# A nanobody against an SCP2 domain-containing protein

The starting design is a 113-residue nanobody (VHH) that sets its three CDR loops and part of its framework against a mostly helical surface of the target, an SCP2 domain-containing protein from an Actinomycetes bacterium. Nothing here is measured in a laboratory: the structures and the effect of every change are computed predictions.

Target sequence: MKLLSDEWLAFVSEQAAALPRSEGASLVMQHVVSGSPSGKVQCWVELRDGELVDLAVGKRADATCTITWTYEDALAALRGADLDVAFMRGRLKLDGDYRSFMYDLRPVFASPEGQALLAAVRSVTED

Starting design: QVQLQESGGGLVQAGGSLRLSCAASGNEDAFIHGGWYRQAPGKEREFVAAILYTGRIDYADSVKGRFTISRDNAKNTVYLQMNSLKPEDTAVYYCASLQLGYWGQGTQVTVSS

Predicted complex (target, then binder):
Amino acid sequence: MKLLSDEWLAFVSEQAAALPRSEGASLVMQHVVSGSPSGKVQCWVELRDGELVDLAVGKRADATCTITWTYEDALAALRGADLDVAFMRGRLKLDGDYRSFMYDLRPVFASPEGQALLAAVRSVTED
Amino acid sequence: QVQLQESGGGLVQAGGSLRLSCAASGNEDAFIHGGWYRQAPGKEREFVAAILYTGRIDYADSVKGRFTISRDNAKNTVYLQMNSLKPEDTAVYYCASLQLGYWGQGTQVTVSS
Repeated sequence: MKLLSDEWLAFVSEQAAALPRSEGASLVMQHVVSGSPSGKVQCWVELRDGELVDLAVGKRADATCTITWTYEDALAALRGADLDVAFMRGRLKLDGDYRSFMYDLRPVFASPEGQALLAAVRSVTED
Repeated sequence: QVQLQESGGGLVQAGGSLRLSCAASGNEDAFIHGGWYRQAPGKEREFVAAILYTGRIDYADSVKGRFTISRDNAKNTVYLQMNSLKPEDTAVYYCASLQLGYWGQGTQVTVSS
């Protein structure tokens, strides 16, 4: 599956059903991704206490955090590149509620369920 | 309104040291993620160092082992200790609040041979 394709997003949505409740991990994050095979792609993800509420291609007017990066950097992050380093060096830009994205989500993705999600998504994502 | 003010720049001989300071006003959490960048004449602004709220630090390869970033949250201040300075370190140094996206006005560092 190509990263951020409709089938990729559907797969992510399926895998996210196994995520544990994580109190305080609530946000609406807007992803803005440039340099994809289809050009600029926007998608949003809503989480409530670590659980996926919904995700879709497009723009969400009430997004609480906007994450801006290239397709290449997003692929690298999925492959295990260090997000803290990307942020510090300006390859990942954050607007709005950066704490939700950088810190409140960490317990979710550090959990066994979060690691299983990342591994499953990584295994189906084309280079 | 957030204001970032650098200080401690100046002229120094190669091999010397300088300590830059950057104090923030208007937001007590300005340096949860603090950073330093620099811009030499005719070049693009480049990353120097950053410190995250967790205390995690990263440096540009060109300054590793010579520069040390630190933070004092009680003073809302980020620092850059620059040792073993070289002429190629000559630049305007900017502090940054990475999470707020604000930059200081810059302080000139000039390293003479």

Numbering runs sequentially along each chain and follows no antibody scheme. At the centre of the site, target Phe87 and Met88 project from a helix toward binder Leu52 and Leu98. On one side, binder His33 and its neighbours meet target Tyr98 and Tyr103. CDR2 supplies the charge pairs, with binder Arg56 bridging to target Asp82 and Asp84, and binder Asp58 to target Arg89. Each round changes the binder and is compared with the running best, initially this design.

## CDR1 and CDR2 at the target's tyrosines

Round 1 combines Ile32→Tyr in CDR1 with Arg56→Lys in CDR2, and predicted affinity holds about steady. The new tyrosine keeps the contact with target Tyr98 and also reaches target Arg99 and Tyr103, while binder Asp29 gains a salt bridge to that arginine. Lysine preserves the bridges to target Asp82 and Asp84. The added contacts bring no net benefit, so the starting design remains the running best.

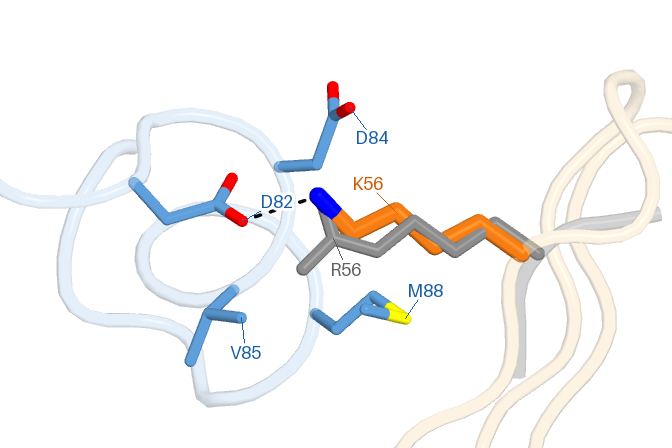
Arg56→Lys beside target Asp82 and Asp84, with the old side chain gray, the new one orange and target residues blue. The close-ups each come from a single predicted structure, whose polar contacts are dashed; some don't hold up in repeat predictions, and the text doesn't count them.

Round 2 makes His33→Asp in CDR1 and Tyr53→Ile in CDR2. Predicted affinity rises, and both changes are carried forward. Like histidine, Asp33 lies against target Phe87, Tyr98 and Tyr103, but it hydrogen-bonds to both tyrosines where histidine bonds only to Tyr103. A carboxylate is a good acceptor for tyrosine hydroxyls, which may explain the gain. Binder Ile53 still rests on target Tyr103 and may also contribute.

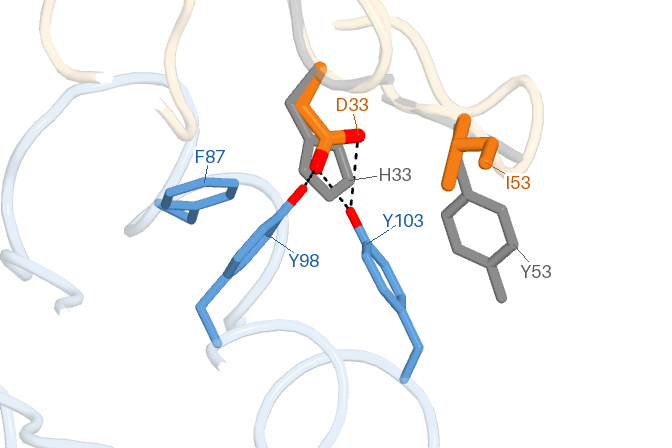
His33→Asp and Tyr53→Ile with target Phe87, Tyr98 and Tyr103.

## CDR3 and the hydrophobic centre

In round 3, the CDR3 changes Leu98→Ile and Gln99→Leu lower predicted affinity. Isoleucine retains the contacts with target Phe87 and Met88, and Leu99 extends from target Tyr98 to Phe87 and Leu94. Binder Asp33, however, loses both its packing and its hydrogen bond with target Tyr98. Extra hydrophobic contact in one loop may come at the expense of a polar interaction in another.

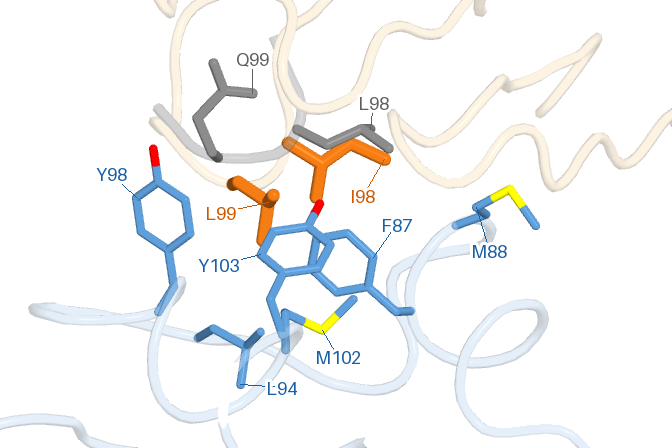
Leu98→Ile and Gln99→Leu among target Phe87, Met88, Leu94 and Tyr98.

Round 4 pairs Asp29→Glu in CDR1 with Leu98→Lys, and predicted affinity decreases. The longer glutamate turns a glancing contact with target Arg99 into a salt bridge. Lysine gives up leucine's hold on target Phe87 and Met88 and only grazes target Arg89 and Gly90. A charged group probably suits this nonpolar patch too poorly for the new bridge to compensate.

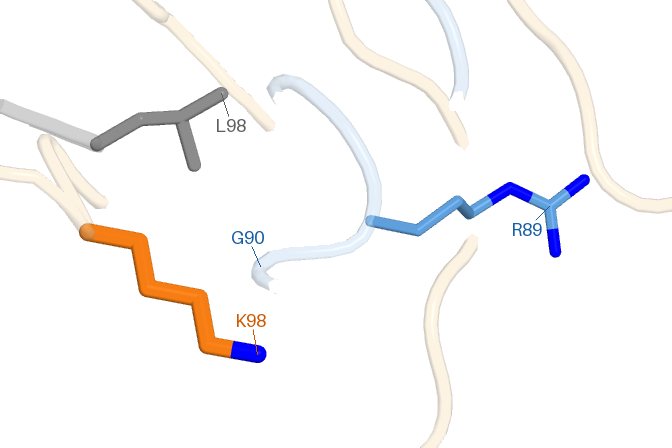
Leu98→Lys near target Arg89 and Gly90, with the old binder laid onto the new pose.

## Salt bridges and hydrogen bonds around the centre

Round 5 introduces Arg56→Tyr and Gln99→Ile, which are expected to reduce affinity sharply. The variant cannot be placed reliably on the target, so its contacts are unknown. Neutral tyrosine cannot replace arginine's salt bridges to target Asp82 and Asp84, a plausible cost, although replacing the glutamine that lies against target Tyr98 may matter too.

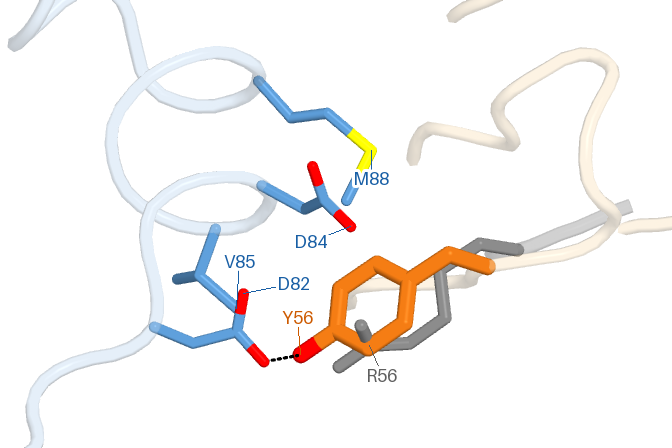
Arg56→Tyr with target Asp82, Asp84, Val85 and Met88.

With Thr54→Ser and Arg56→His, both in CDR2, round 6 sees predicted affinity fall steeply. No dependable arrangement of the complex emerges. Serine lacks the methyl group of the threonine that touches target Tyr103, and histidine is shorter than arginine and mostly uncharged. Together with round 5, this suggests that the target's acidic pair needs a positive partner.

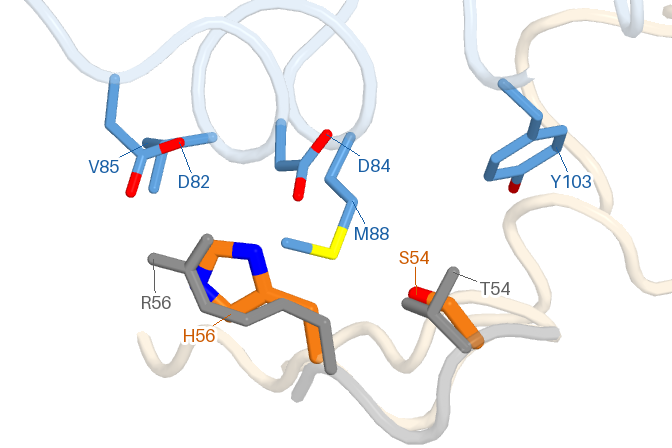
Thr54→Ser and Arg56→His with target Asp82, Asp84 and Tyr103.

Round 7 tries Asp33→Ser and Gln99→Arg, and the decrease in predicted affinity is large. Serine still touches target Phe87 but loses aspartate's packing and hydrogen bonds with both target tyrosines. The binder's new arginine lies against target Tyr98, as glutamine does. The contacts therefore point to position 33 as the likelier cause.

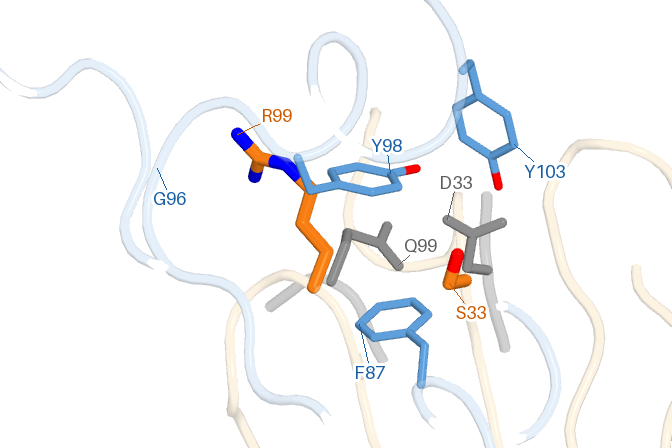
Asp33→Ser and Gln99→Arg beside target Phe87, Tyr98 and Tyr103.

Round 8 changes two CDR2 neighbours, Asp58→Tyr and Tyr59→Glu. Predicted affinity falls far, and the modelled complex is too uncertain to read. In the running best, both positions engage target Arg89, Asp58 by a salt bridge and Tyr59 through its backbone. Putting a bulky ring in place of the acid, which also touches target Met88, could spoil both charge pairing and fit.

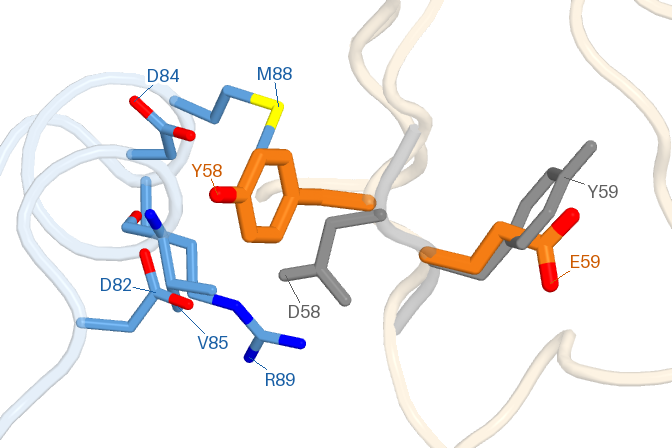
Asp58→Tyr and Tyr59→Glu near target Met88 and Arg89, with the variant laid onto the earlier design's pose.

Round 9 joins Arg56→Lys to Ile57→Thr in CDR2. Predicted affinity increases greatly, making this the running best. Lysine keeps the bridges to target Asp82 and Asp84, and threonine, like isoleucine, only brushes target Met88. Elsewhere, binder Ile32 gains contact with target Tyr98, while framework Tyr37 loses its hydrogen bond to the backbone of target Met88. These contacts do not explain so large a gain. Since lysine brings no net improvement in round 1, threonine or the combination may be responsible, but neither round isolates a change.

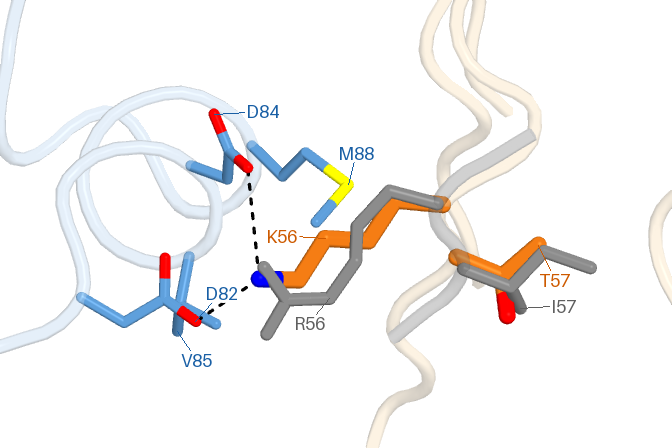
Arg56→Lys and Ile57→Thr with target Asp82, Asp84 and Met88.

## The central helix and the neighbouring strand

In round 10, Ile32→Pro in CDR1 and Gly101→Asp in CDR3 are expected to enhance affinity, and both enter the running best. Proline stays against target Arg99 but leaves target Tyr98, and Asp101, like glycine, makes no lasting contact. New hydrogen bonds link the backbone of binder Asp29 to target Arg99, and binder Gln99 to the backbone of target Leu94, in a strand. The benefit may be indirect, since adding proline and removing glycine both restrict a loop's shape.

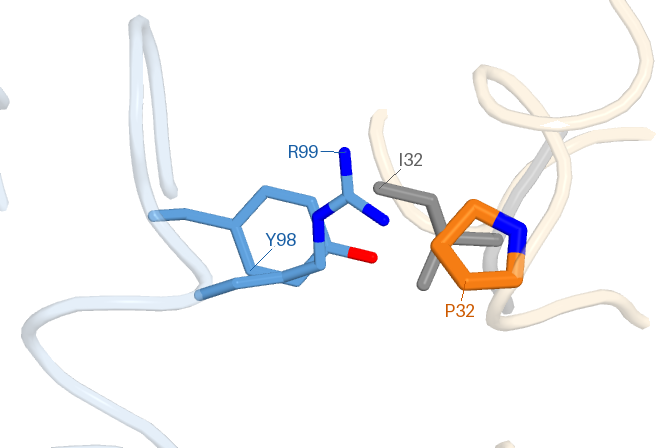
Ile32→Pro beside target Tyr98 and Arg99.

Round 11 brings Leu52→Pro in CDR2 and Leu98→Tyr in CDR3, and predicted affinity drops sharply, leaving no trustworthy placement of the binder. Both leucines cover target Phe87 and Met88 in the running best. Proline may distort CDR2 while tyrosine crowds the same patch from CDR3.

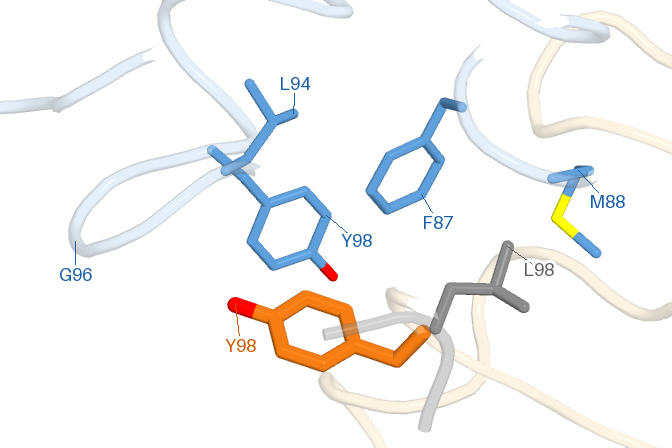
Binder Leu98→Tyr with target Phe87, Met88, Leu94 and Tyr98.

Round 12 makes Asp33→Ser and, in CDR2, Ala50→Asp. A large loss of affinity is predicted, and the binder's position becomes uncertain. Serine presumably forfeits the bonds to the target's tyrosines, as in round 7. Binder Ala50 sits against target Met88, where a larger, charged side chain would probably be costly to bury.

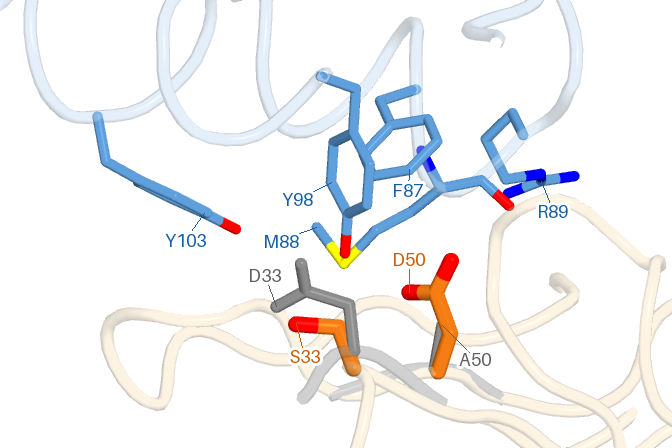
Asp33→Ser and Ala50→Asp near target Met88, Tyr98 and Tyr103, with the variant laid onto the earlier design's pose.

With Pro32→Met and Gln99→Tyr in round 13, predicted affinity falls. Methionine touches target Arg99, as proline does. The new tyrosine spreads over target Leu94, Asp95 and Tyr98, and bonds to the target backbone at Gly96 in place of Leu94. This broader contact apparently fails to make up for losing glutamine's bond, proline's rigidity or both.

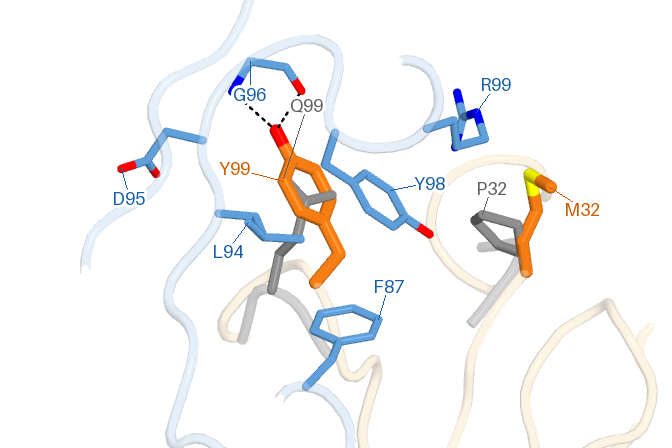
Pro32→Met and Gln99→Tyr with target Leu94, Asp95, Gly96, Tyr98 and Arg99.

Round 14 combines Asp33→Thr with Leu98→Asn, and predicted affinity decreases greatly. Threonine touches only target Met88, abandoning the aromatic cluster and its hydrogen bonds. Asparagine, similar to leucine in size but polar, keeps target Phe87 and loses Met88. Neighbouring binder contacts also rearrange, suggesting a disturbance across both CDR1 and CDR3.

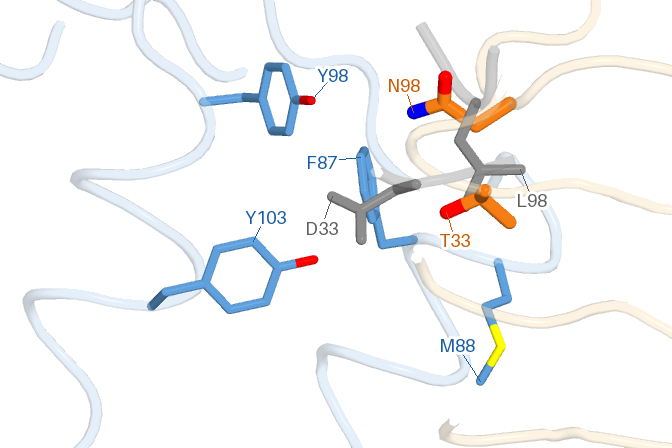
Asp33→Thr and Leu98→Asn among target Phe87, Met88, Tyr98 and Tyr103.

## Where the CDR loops meet

Round 15 tests Thr57→Met and Gln99→Trp, a pair expected to reduce affinity substantially. Position 57 still only skims target Met88. Tryptophan stays against target Tyr98 but lacks glutamine's bond to the backbone of target Leu94, and binder Asp33 loses its packing against target Tyr103. The large ring may be unsettling its surroundings, though a cost from replacing threonine cannot be excluded.

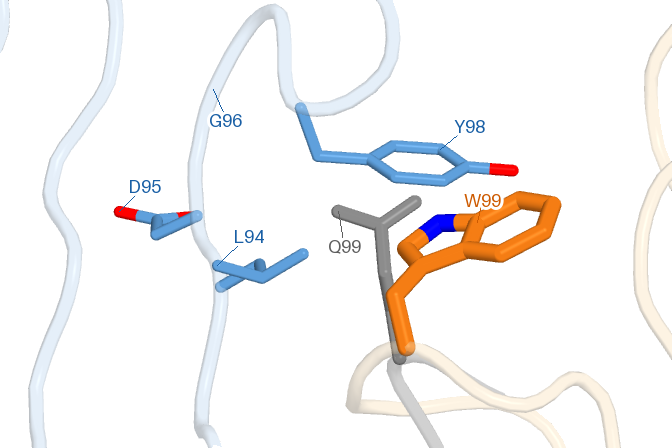
Gln99→Trp beside target Leu94, Asp95, Gly96 and Tyr98.

In round 16, Thr57→Ile and Leu98→Tyr send predicted affinity steeply down. Isoleucine remains at the fringe of target Met88, while the new tyrosine keeps leucine's contacts with target Phe87 and Met88. It also bonds to the Met88 backbone, as does binder Tyr37, but binder Asp29 loses its backbone bond to target Arg99. The contacts offer little explanation for a fall this large.

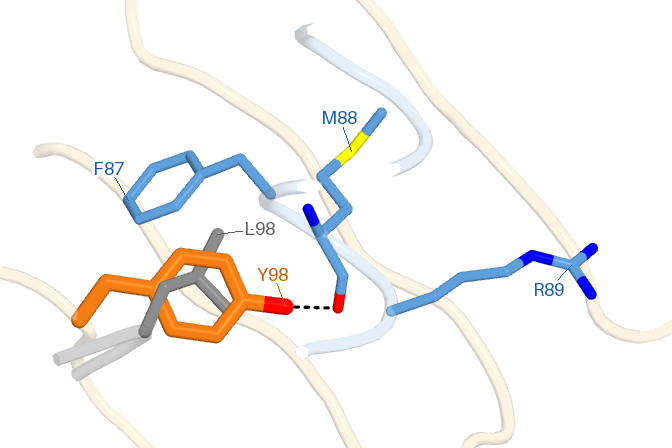
Binder Leu98→Tyr with target Phe87, Met88 and Arg89.

Round 17 makes Lys56→Arg and Gln99→Leu, and predicted affinity falls sharply. Arginine forms the same salt bridges as lysine. Leucine adds nonpolar contact with target Phe87 and Leu94, but its side chain cannot hydrogen-bond to the strand. Binder Asp29 and Pro32 lose contacts with target Arg99, and Asp33 loses its bond to target Tyr98. That last loss also accompanies Leu99 in round 3, which casts suspicion on the leucine.

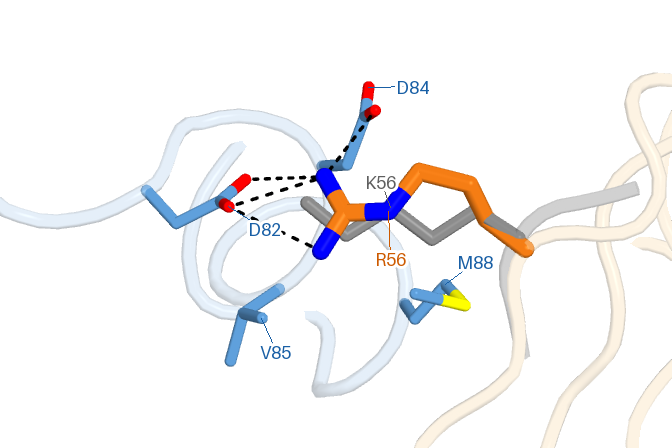
Lys56→Arg beside target Asp82 and Asp84.

Round 18 pairs Ile53→Leu with Leu98→Phe, giving a large decrease in predicted affinity. Position 53 still meets target Tyr103, and position 98 still meets target Phe87 and Met88, so the contact partners do not account for the result. Both changes preserve hydrophobicity, which suggests that shape matters at one or both sites.

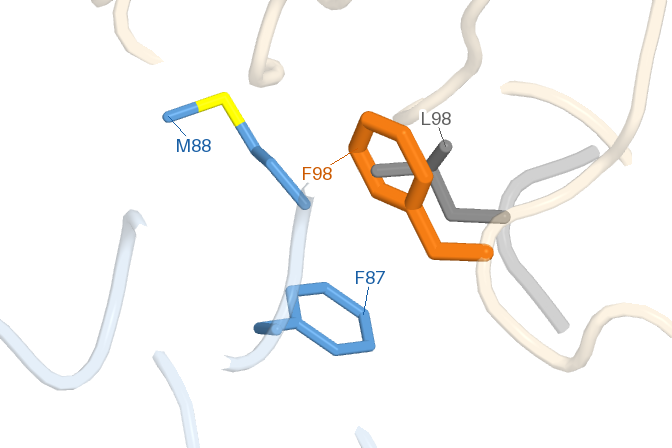
Leu98→Phe against target Phe87 and Met88.

Round 19 introduces Pro32→Ile and Gln99→Tyr, and predicted affinity decreases. Isoleucine reaches target Tyr98 as well as Arg99, while binder Asp33 loses its packing on that tyrosine. Binder Tyr99 gains contact with target Asp95 and again bonds to the target backbone at Gly96 instead of Leu94. As in round 13, the effects of replacing proline and glutamine cannot be separated.

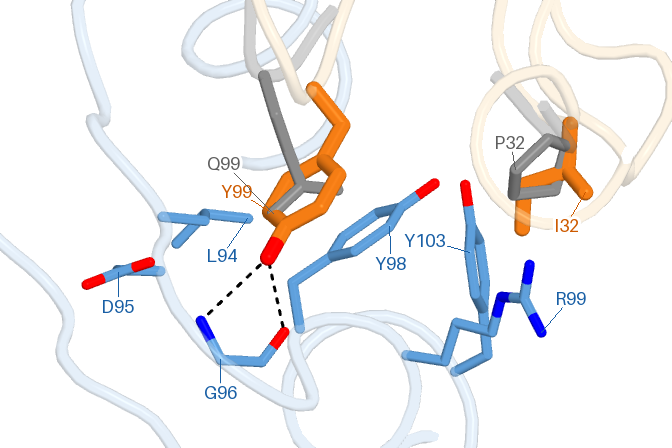
Pro32→Ile and Gln99→Tyr with target Asp95, Gly96, Tyr98 and Arg99.

## The whole interface

The overall best is the design from round 10, with predicted affinity far above that of the start. It carries Ile32→Pro, His33→Asp, Tyr53→Ile, Arg56→Lys, Ile57→Thr and Gly101→Asp.

Final design: QVQLQESGGGLVQAGGSLRLSCAASGNEDAFPDGGWYRQAPGKEREFVAAILITGKTDYADSVKGRFTISRDNAKNTVYLQMNSLKPEDTAVYYCASLQLDYWGQGTQVTVSS

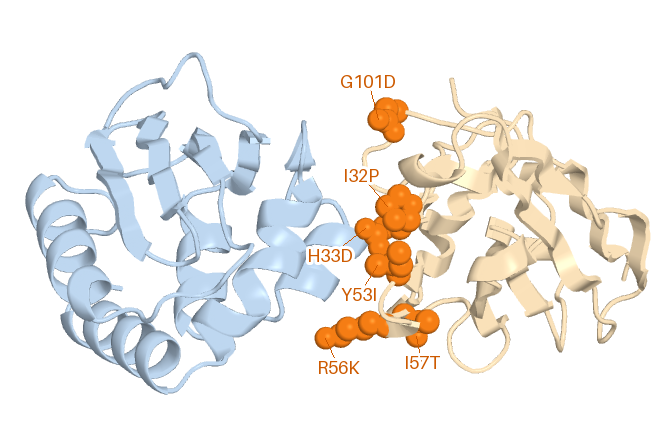
The final complex, with the target pale blue, the binder pale orange and side chains that differ from the start as orange spheres.

The predictions favor a binder that covers target Phe87 and Met88 with modest aliphatic side chains, here Ala50, Leu52 and Leu98. Around this centre they favor matched polar partners: binder Asp33 for target Tyr98 and Tyr103, a positive residue at 56 for target Asp82 and Asp84, binder Asp58 for target Arg89, and binder Gln99 for the target backbone at Leu94. Binder Pro32, Ile53, Thr57 and Asp101 belong to the favored combination, though their individual contributions are unresolved.

Because the changes come in pairs, each preference is an inference. With that caution, the predictions argue against charged, polar or aromatic replacements for binder Leu98, serine or threonine at 33, neutral residues at 56, and hydrophobic or bulky residues at 99. They favor keeping the fit at the centre and the polar bonds around it over simply adding contact.